Biochemist: The target is the nuclear movement protein nudC from Agaricales.

Target sequence: MSNTDDYDSLSKEEREARDKEDRARERAEQSALPYKWTQELGEVDVNIPVPKGTRAKDLAILIQKKKLSVGLKGQDKILDGELCMEIKVEESTWTIEDNQSVLIHLEKLNKERWWENVLTHHPKIDTRKIEPGNSKLSDLDGETR

Starting minibinder sequence: SSDKPFKDMTVDEMIKEAQEYLDKAIKQLVEEYGEEEKEDILDLAFSALRQFHHENTAPYLSKKEIKKFMDVNKKFIKEKVAEYLKEKNQ

In silico complex, binder last:
């Protein structure tokens, strides 16, 4: 499908077919990344596989206001680039899970915007279809849900 | 710094060790950068704290102790960056 198509002029059946193809393309692009990520309205979590047995001392991780760098010391970076949007650096952190992955937790500065990607040079997701469901209801008061 | 292994330290002893490390790191950062780069200095110091924690203290602290360790050291970072930038400009 070319980008010059007028989506609004398509029939319902044509829009549904195009939407299905777009979702498949998005899934393929996202699954090809060297990481998985999820987001809520206020935060982003990035899960990065690392070699089995990797220790914290083996990692070089830099979390900055608009930059993220992740790699093994002495080796090429796994991730290195500009974040989609600004974060609260003091409230962001990382952990090693099961000695096989690094979880990067990013607190968004703007808690009212969905991110299209983690890094600006990576494939985008379609944020128009994200529903702000349970994230609004779980506004840090877990006991009242 | 202490010859005692981290596994035998209290959270207060770990805080002291981290502060000695951070003090040296922050002095070096302030010498290299200036007031215009204060935000960068803070970000680098927070990164150093996270790395210190994960390398040295994370296995030995409870969830409550981690919160104390991080909160105290983040406050220390903010105070020392401000202190050393002020001293540099006098």
């Amino acid at each position: 499908m070319s980008n010059t198509d007028d989506y609004d002029s398509l029939s319902k059946e044509e829009r549904e077919a195009r939407d299905k193809e777009d979702r498949a393309r998005e899934r393929a692009e996202q699954s090809a990344l060297p990481y998985k990520w999820t987001q809520e309205l206020g935060e982003v979590d990035v899960n990065i596989p690392v070699p089995k047995g990797t220790r914290a001392k083996d990692l070089a991780i830099l979390i900055q206001k608009k930059k993220l760098s992740v790699g093994l010391k002495g080796q090429d970076k796994i991730l290195d680039g500009e974040l989609c949007m600004e974060i609260k650096v003091e409230e962001s952190t990382w952990t090693i899970e099961d000695n096989q992955s690094v979880l990067i937790h990013l607190e968004k500065l703007n808690k009212e915007r969905w991110w299209e990607n983690v890094l600006t040079h990576h494939p985008k997701i379609d944020t128009r279809k994200i529903e702000p469901g349970n994230s609004k209801l779980s506004d840090l008061d877990g006991e009242t849900r | 710094s202490s010859d005692k292994p981290f596994k035998d330290m209290t959270v207060d002893e770990m805080i002291k060790e981290a502060q000695e490390y951070l003090d040296k790191a922050i002095k070096q950062l302030v010498e290299e950068y200036g007031e215009e780069e204060k935000e960068d200095i803070l970000d680098l110091a927070f990164s150093a704290l996270r790395q210190f924690h994960h390398e040295n203290t994370a296995p030995y602290l409870s969830k409550k102790e981690i919160k104390k360790f991080m909160d105290v050291n983040k406050k220390f970072i903010k105070e020392k960056v401000a202190e050393y930038l002020k001293e540099k400009n006098q």

All the structures and outcomes we discuss are computed, and none has been measured.

In the first trial, where does the binder's F46R variant land relative to the starting design?

Structural biologist: Far below it, by prediction. Phe46, on the binder's second helix, rests against the target's Glu90. Arginine might seem a natural partner for glutamate, but the variant has no reliable modelled placement, so its contacts can't be read.

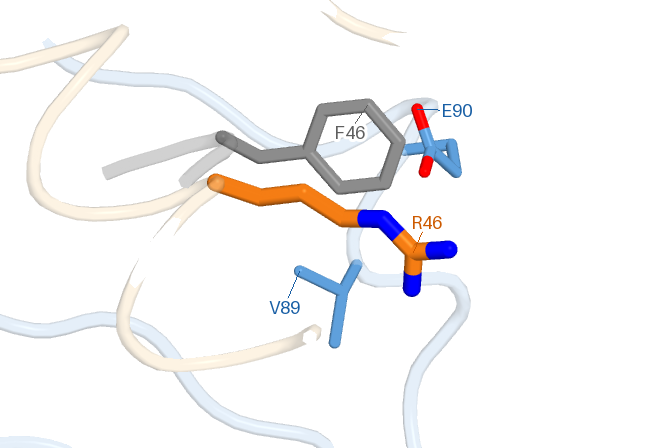
F46R near target Val89 and Glu90, with the old side chain in gray, the new one in orange and target residues in blue. Each close-up shows one of several predicted models, with close polar atoms joined by dashes; the description keeps to bonds found in a majority of the models.

Biochemist: Any binding benefit from F46I?

Structural biologist: None; it's a predicted liability, and the binder's position is again uncertain. Isoleucine keeps the hydrophobic character, so I infer that the flat ring of phenylalanine matters against the target's Glu90. Phe46 stays.

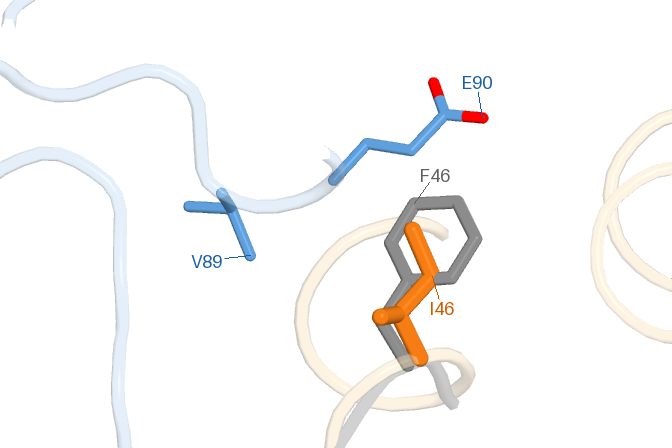
F46I near target Val89 and Glu90.

Biochemist: Tell me whether Q51I gains or loses affinity.

Structural biologist: It loses a great deal of predicted affinity. Gln51, on the same binder helix, hydrogen-bonds to the backbone of target Ala56 and Leu59. Isoleucine's side chain can't do that, which may be the reason, though the variant's pose is too uncertain to inspect.

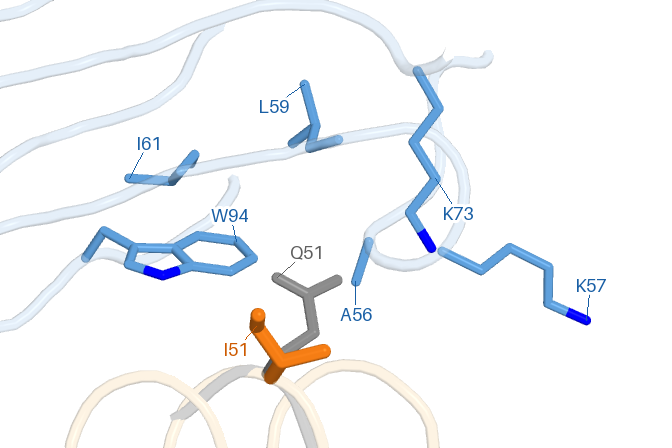
Q51I laid onto the earlier design's pose, near target Ala56, Lys57, Leu59 and Trp94.

Biochemist: Does the binder bind better with S47N?

Structural biologist: Yes, it's predicted to. The binder's Ser47 only grazes target Ile61, Leu62 and Ile63, which lie in a strand. Asn47 settles against Leu62 and Ile63 and hydrogen-bonds to the Ile63 backbone. The longer amide apparently reaches a polar group that serine misses. This becomes the working design.

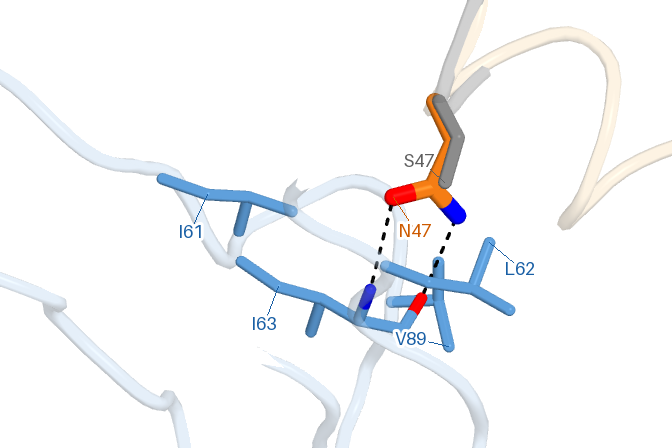
S47N beside target Ile61, Leu62 and Ile63.

Biochemist: Is R50H bad news for binding?

Structural biologist: No, good news: predicted binding rises. The binder's Arg50 hydrogen-bonds to the backbone of target Val89 and Ser92 and leans on Thr93. His50 gives up the Val89 bond, keeps the other contacts and adds a hydrogen bond to Thr93. A compact, less flexible polar side chain may fit this spot better. R50H joins S47N in the working design.

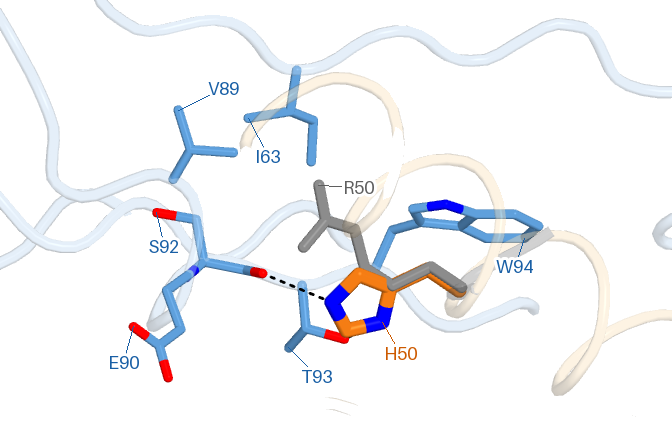
R50H among target Val89, Ser92, Thr93 and Trp94.

Biochemist: Should E55Q bind worse than the working design?

Structural biologist: Yes, it's expected to bind worse. The binder's Glu55 lies against target Ala56 and Lys57 and forms a salt bridge with Lys73. Glutamine keeps the packing but loses the bridge. Since the shapes are so similar, the negative charge is probably what counts, and Glu55 stays.

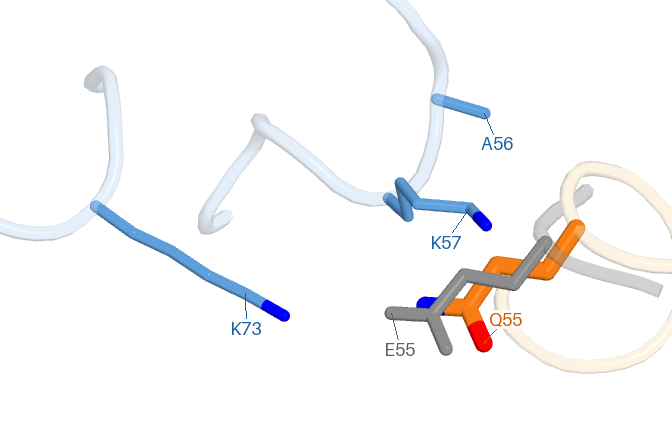
E55Q near target Ala56, Lys57 and Lys73.

Biochemist: Where does E55K land?

Structural biologist: Far below the working design in the predictions, with no trustworthy bound arrangement. It replaces the salt-bridging acid with a positive charge where the target presents Lys57 and Lys73, so repulsion is a plausible cause.

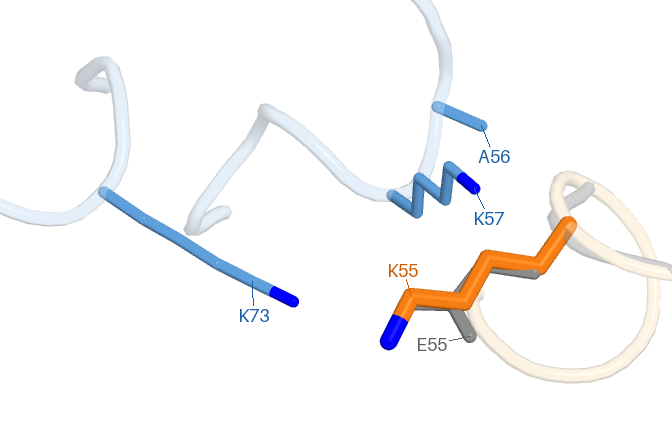
E55K laid onto the earlier design's pose, near target Ala56, Lys57 and Lys73.

Biochemist: Any benefit from Q51Y?

Structural biologist: None; it's a large predicted liability. In the working design, Gln51 hydrogen-bonds to the target's Ala56 backbone. Tyr51 instead lies against target Ala56, Leu59 and Trp94 and bonds to the backbone of Leu59 and Ile61. That sounds richer, but the binder's Glu55 loses its bridge to target Lys73. The bulky ring may be disturbing the fit around it.

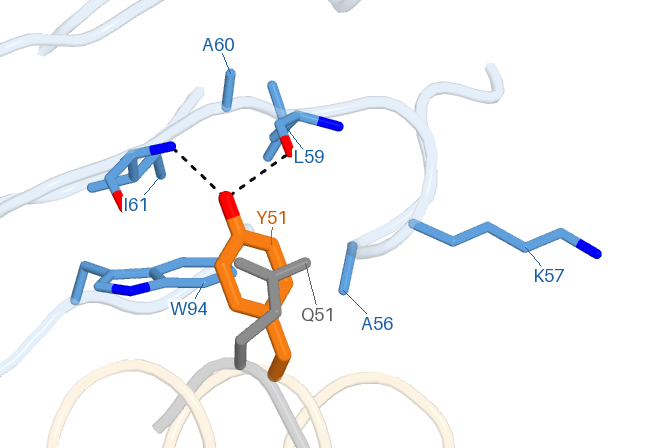
Q51Y among target Ala56, Leu59, Ile61 and Trp94.

Biochemist: Does E39Q gain or lose affinity?

Structural biologist: Neither; predicted affinity is about unchanged. Glu39, early in the binder's second helix, forms a salt bridge with Lys65 in a target loop, while Gln39 makes no lasting contact. That bridge seems to contribute little, perhaps because water competes for it. The working design keeps Glu39.

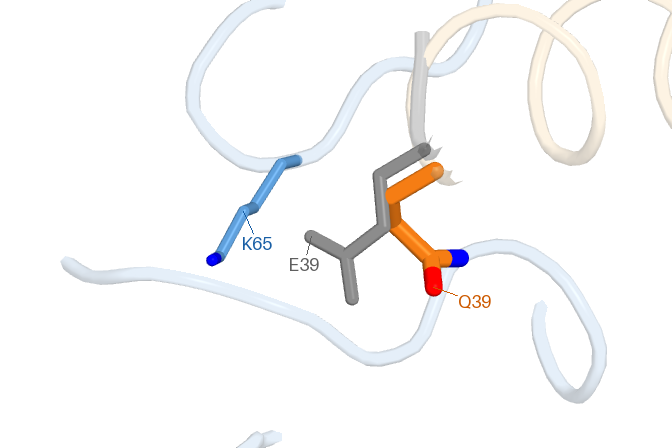
E39Q near target Lys65.

Biochemist: Does the binder do better with E55P?

Structural biologist: No, far worse in the model. Pro55 holds none of glutamate's contacts with target Ala56, Lys57 and Lys73, and the binder's Gln51 loses its bond to Ala56. The binder's Asn56 picks up packing and a backbone hydrogen bond with target Ile96, evidently too little to compensate. Proline removes the charge and probably distorts the helix too.

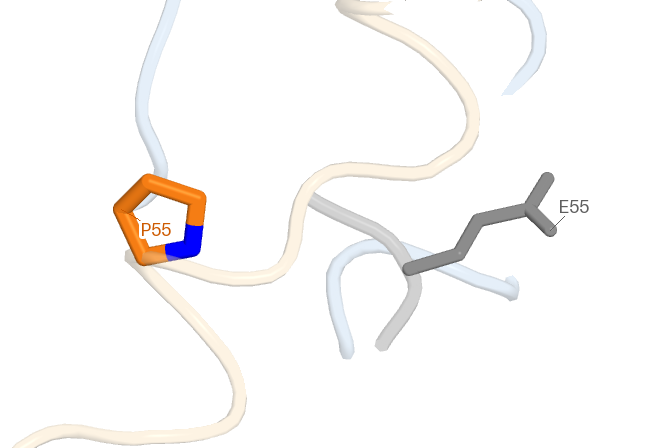
E55P, with the old binder laid onto the new pose and no target residue close enough to draw.

Biochemist: Is E55D bad news?

Structural biologist: Yes, predicted binding suffers badly. Asp55 still touches the target's Lys57 but loses Ala56 and the salt bridge to Lys73. The charge is the same on a side chain one carbon shorter, which suggests that reach matters as well.

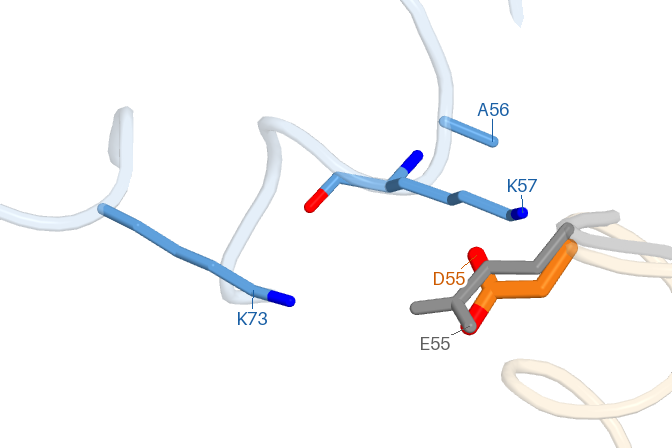
E55D near target Ala56, Lys57 and Lys73.

Biochemist: Should Q51F bind worse than the working design?

Structural biologist: Yes, it's expected to be far worse. Phe51 loses the hydrogen bond to the target's Ala56 backbone and only brushes Ala56, Lys57 and Trp94. The binder's Glu55 trades its bridge with target Lys73 for a bond to the Lys57 backbone. Taken with isoleucine and tyrosine, this suggests the site needs glutamine's slim, flexible, polar side chain.

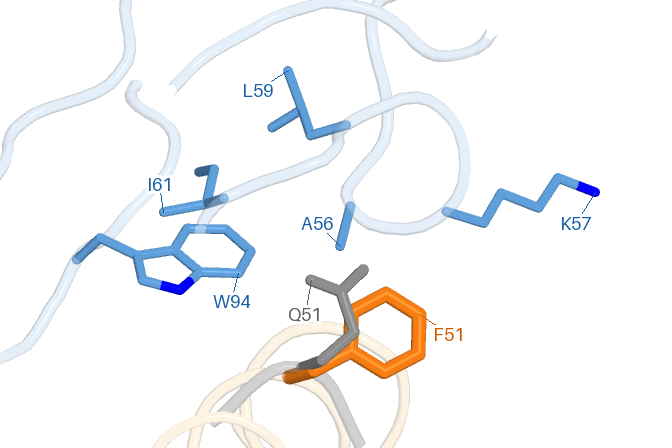
Q51F near target Ala56, Lys57 and Trp94.

Biochemist: Where does D43P land?

Structural biologist: Far below the working design, as computed. Both Asp43 and Pro43 rest against the target's Val89, but things shift further along the binder's helix. Asn47 gains a bond to the backbone of target Ile61 while losing its packing against Ile63, and His50 loses its hydrogen bond to target Thr93. Proline lacks the backbone NH a helix relies on, so it may misalign these neighbours.

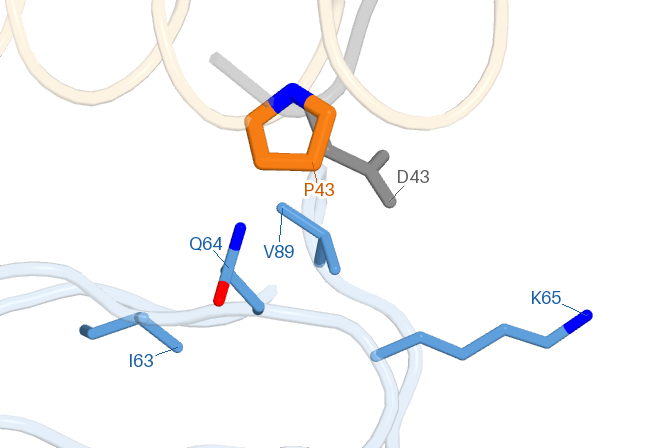
D43P near target Ile63, Lys65 and Val89.

Biochemist: Any benefit from N47L?

Structural biologist: None; the predicted loss is large, and no dependable pose emerges. Leucine is close to asparagine in size and might seem suited to the target's Leu62 and Ile63, but its side chain can't hydrogen-bond to the Ile63 backbone. As with serine, the comparison points to that bond as the reason asparagine works.

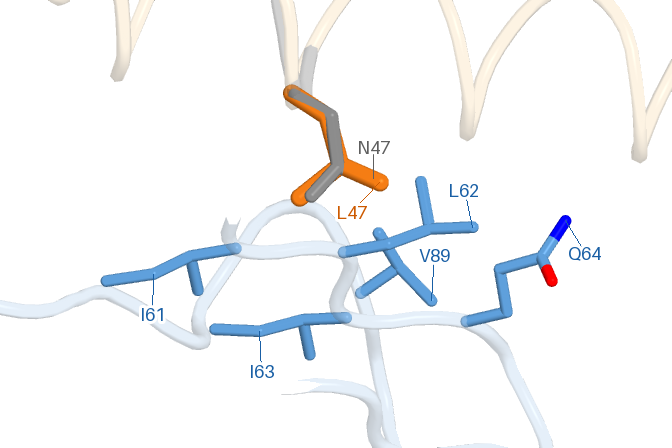
N47L laid onto the earlier design's pose, beside target Ile61, Leu62 and Ile63.

Biochemist: Does H54N gain or lose affinity?

Structural biologist: It gains a great deal of predicted affinity. The binder's His54 hydrogen-bonds to the backbone of target Trp94 and lies against Trp94 and Thr95, in another strand. Asn54 keeps the Trp94 contacts and lets go of Thr95, while the binder's Gln51 now also nestles against Trp94. The helix may seat more snugly without the ring, though these modest changes don't fully explain so large a gain. H54N enters the working design.

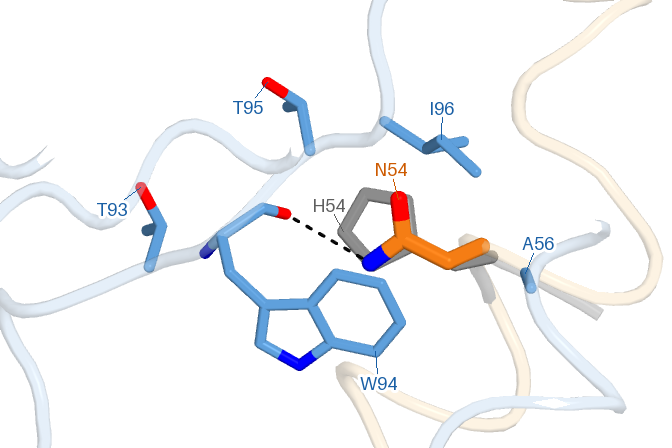
H54N beside target Trp94 and Thr95.

Biochemist: Does the binder bind better with N54S?

Structural biologist: No, it's predicted to bind worse. Ser54 touches the target's Trp94 and bonds to its backbone just as Asn54 does, so the contacts don't explain the drop. Asn54 stays.

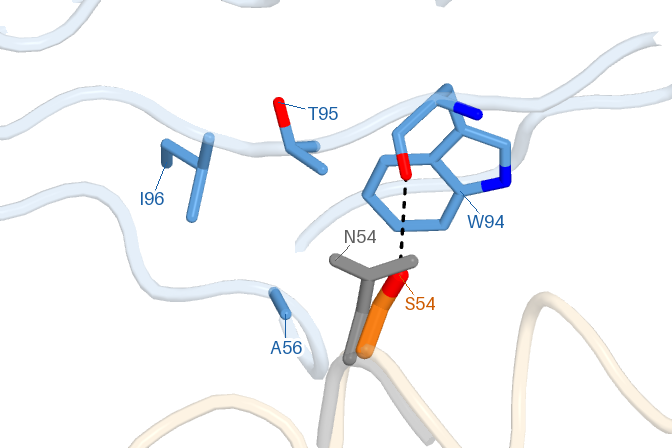
N54S beside target Trp94 and Thr95.

Biochemist: Is N54M bad news?

Structural biologist: No, it's neutral news in the predictions. Met54 loses the backbone hydrogen bond but lies against target Trp94 and Thr95. Meanwhile the binder's His50 moves its backbone bond from target Ser92 to Trp94 and leans on that residue. This rearrangement may make up for the loss. With no clear gain, the working design keeps Asn54.

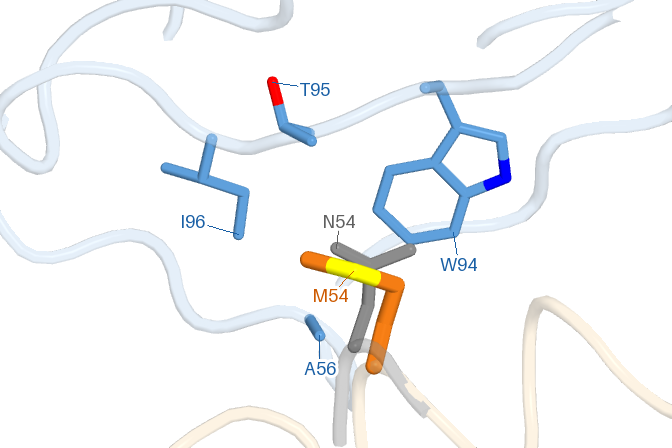
N54M beside target Trp94 and Thr95.

Biochemist: Should E55R bind worse than the working design?

Structural biologist: Yes, worse by prediction. In the current model, Glu55 rests against target Ala56 and Lys57 without a steady bridge to Lys73. Arg55 keeps that packing but brings a positive charge close to Lys73, and the binder's Gln51 loses its bond to the target's Leu59 backbone. Like charges appear unwelcome here even with no bridge to break.

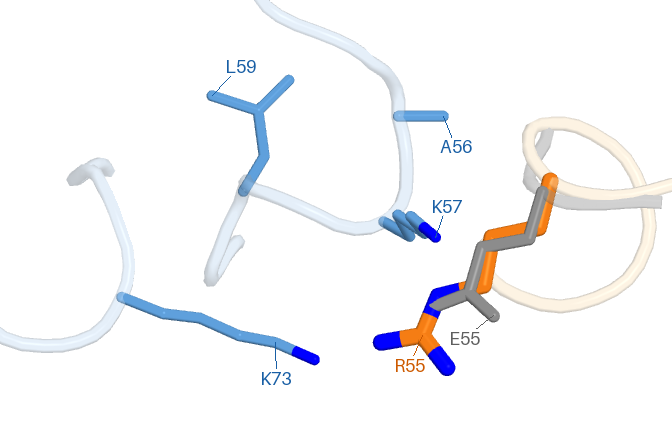
E55R near target Ala56, Lys57, Leu59 and Lys73.

Biochemist: Which design is best overall?

Structural biologist: The one carrying S47N, R50H and H54N. It's predicted to bind far better than the starting design, and its interface is modelled with confidence.

Final sequence: SSDKPFKDMTVDEMIKEAQEYLDKAIKQLVEEYGEEEKEDILDLAFNALHQFHNENTAPYLSKKEIKKFMDVNKKFIKEKVAEYLKEKNQ

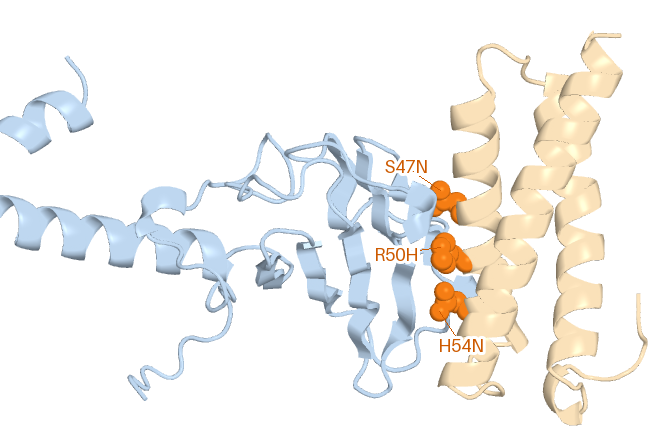
The whole final complex, with the target in pale blue, the binder in pale orange and the side chains that differ from the start as orange spheres.

Biochemist: So what does this target want from a binder?

Structural biologist: The predictions favor a helix whose polar side chains hydrogen-bond to the target's backbone, in and beside its strands. The binder's Asn47 reaches target Ile63, His50 reaches Ser92, Gln51 reaches Ala56 and Leu59, and Asn54 reaches Trp94. Amides suit positions 47 and 51, and histidine is preferred to arginine at 50. At 54, asparagine beats histidine and serine, though methionine does about as well.

Around that core, they favor phenylalanine at binder position 46 against the target's Glu90, and glutamate at 55, where both charge and length seem to matter near target Lys57 and Lys73. The binder's Glu39 salt bridge looks dispensable. Lys74 and Lys78, on its third helix, also meet target Glu90, but no trial tests their contribution.

They disfavor leucine at binder position 47, branched or aromatic side chains at 51, arginine or isoleucine at 46, a positive, neutral or shortened side chain at 55, and proline at 43 or 55. Even beside the target's hydrophobic residues, a polar group of the right length is usually the better predicted choice.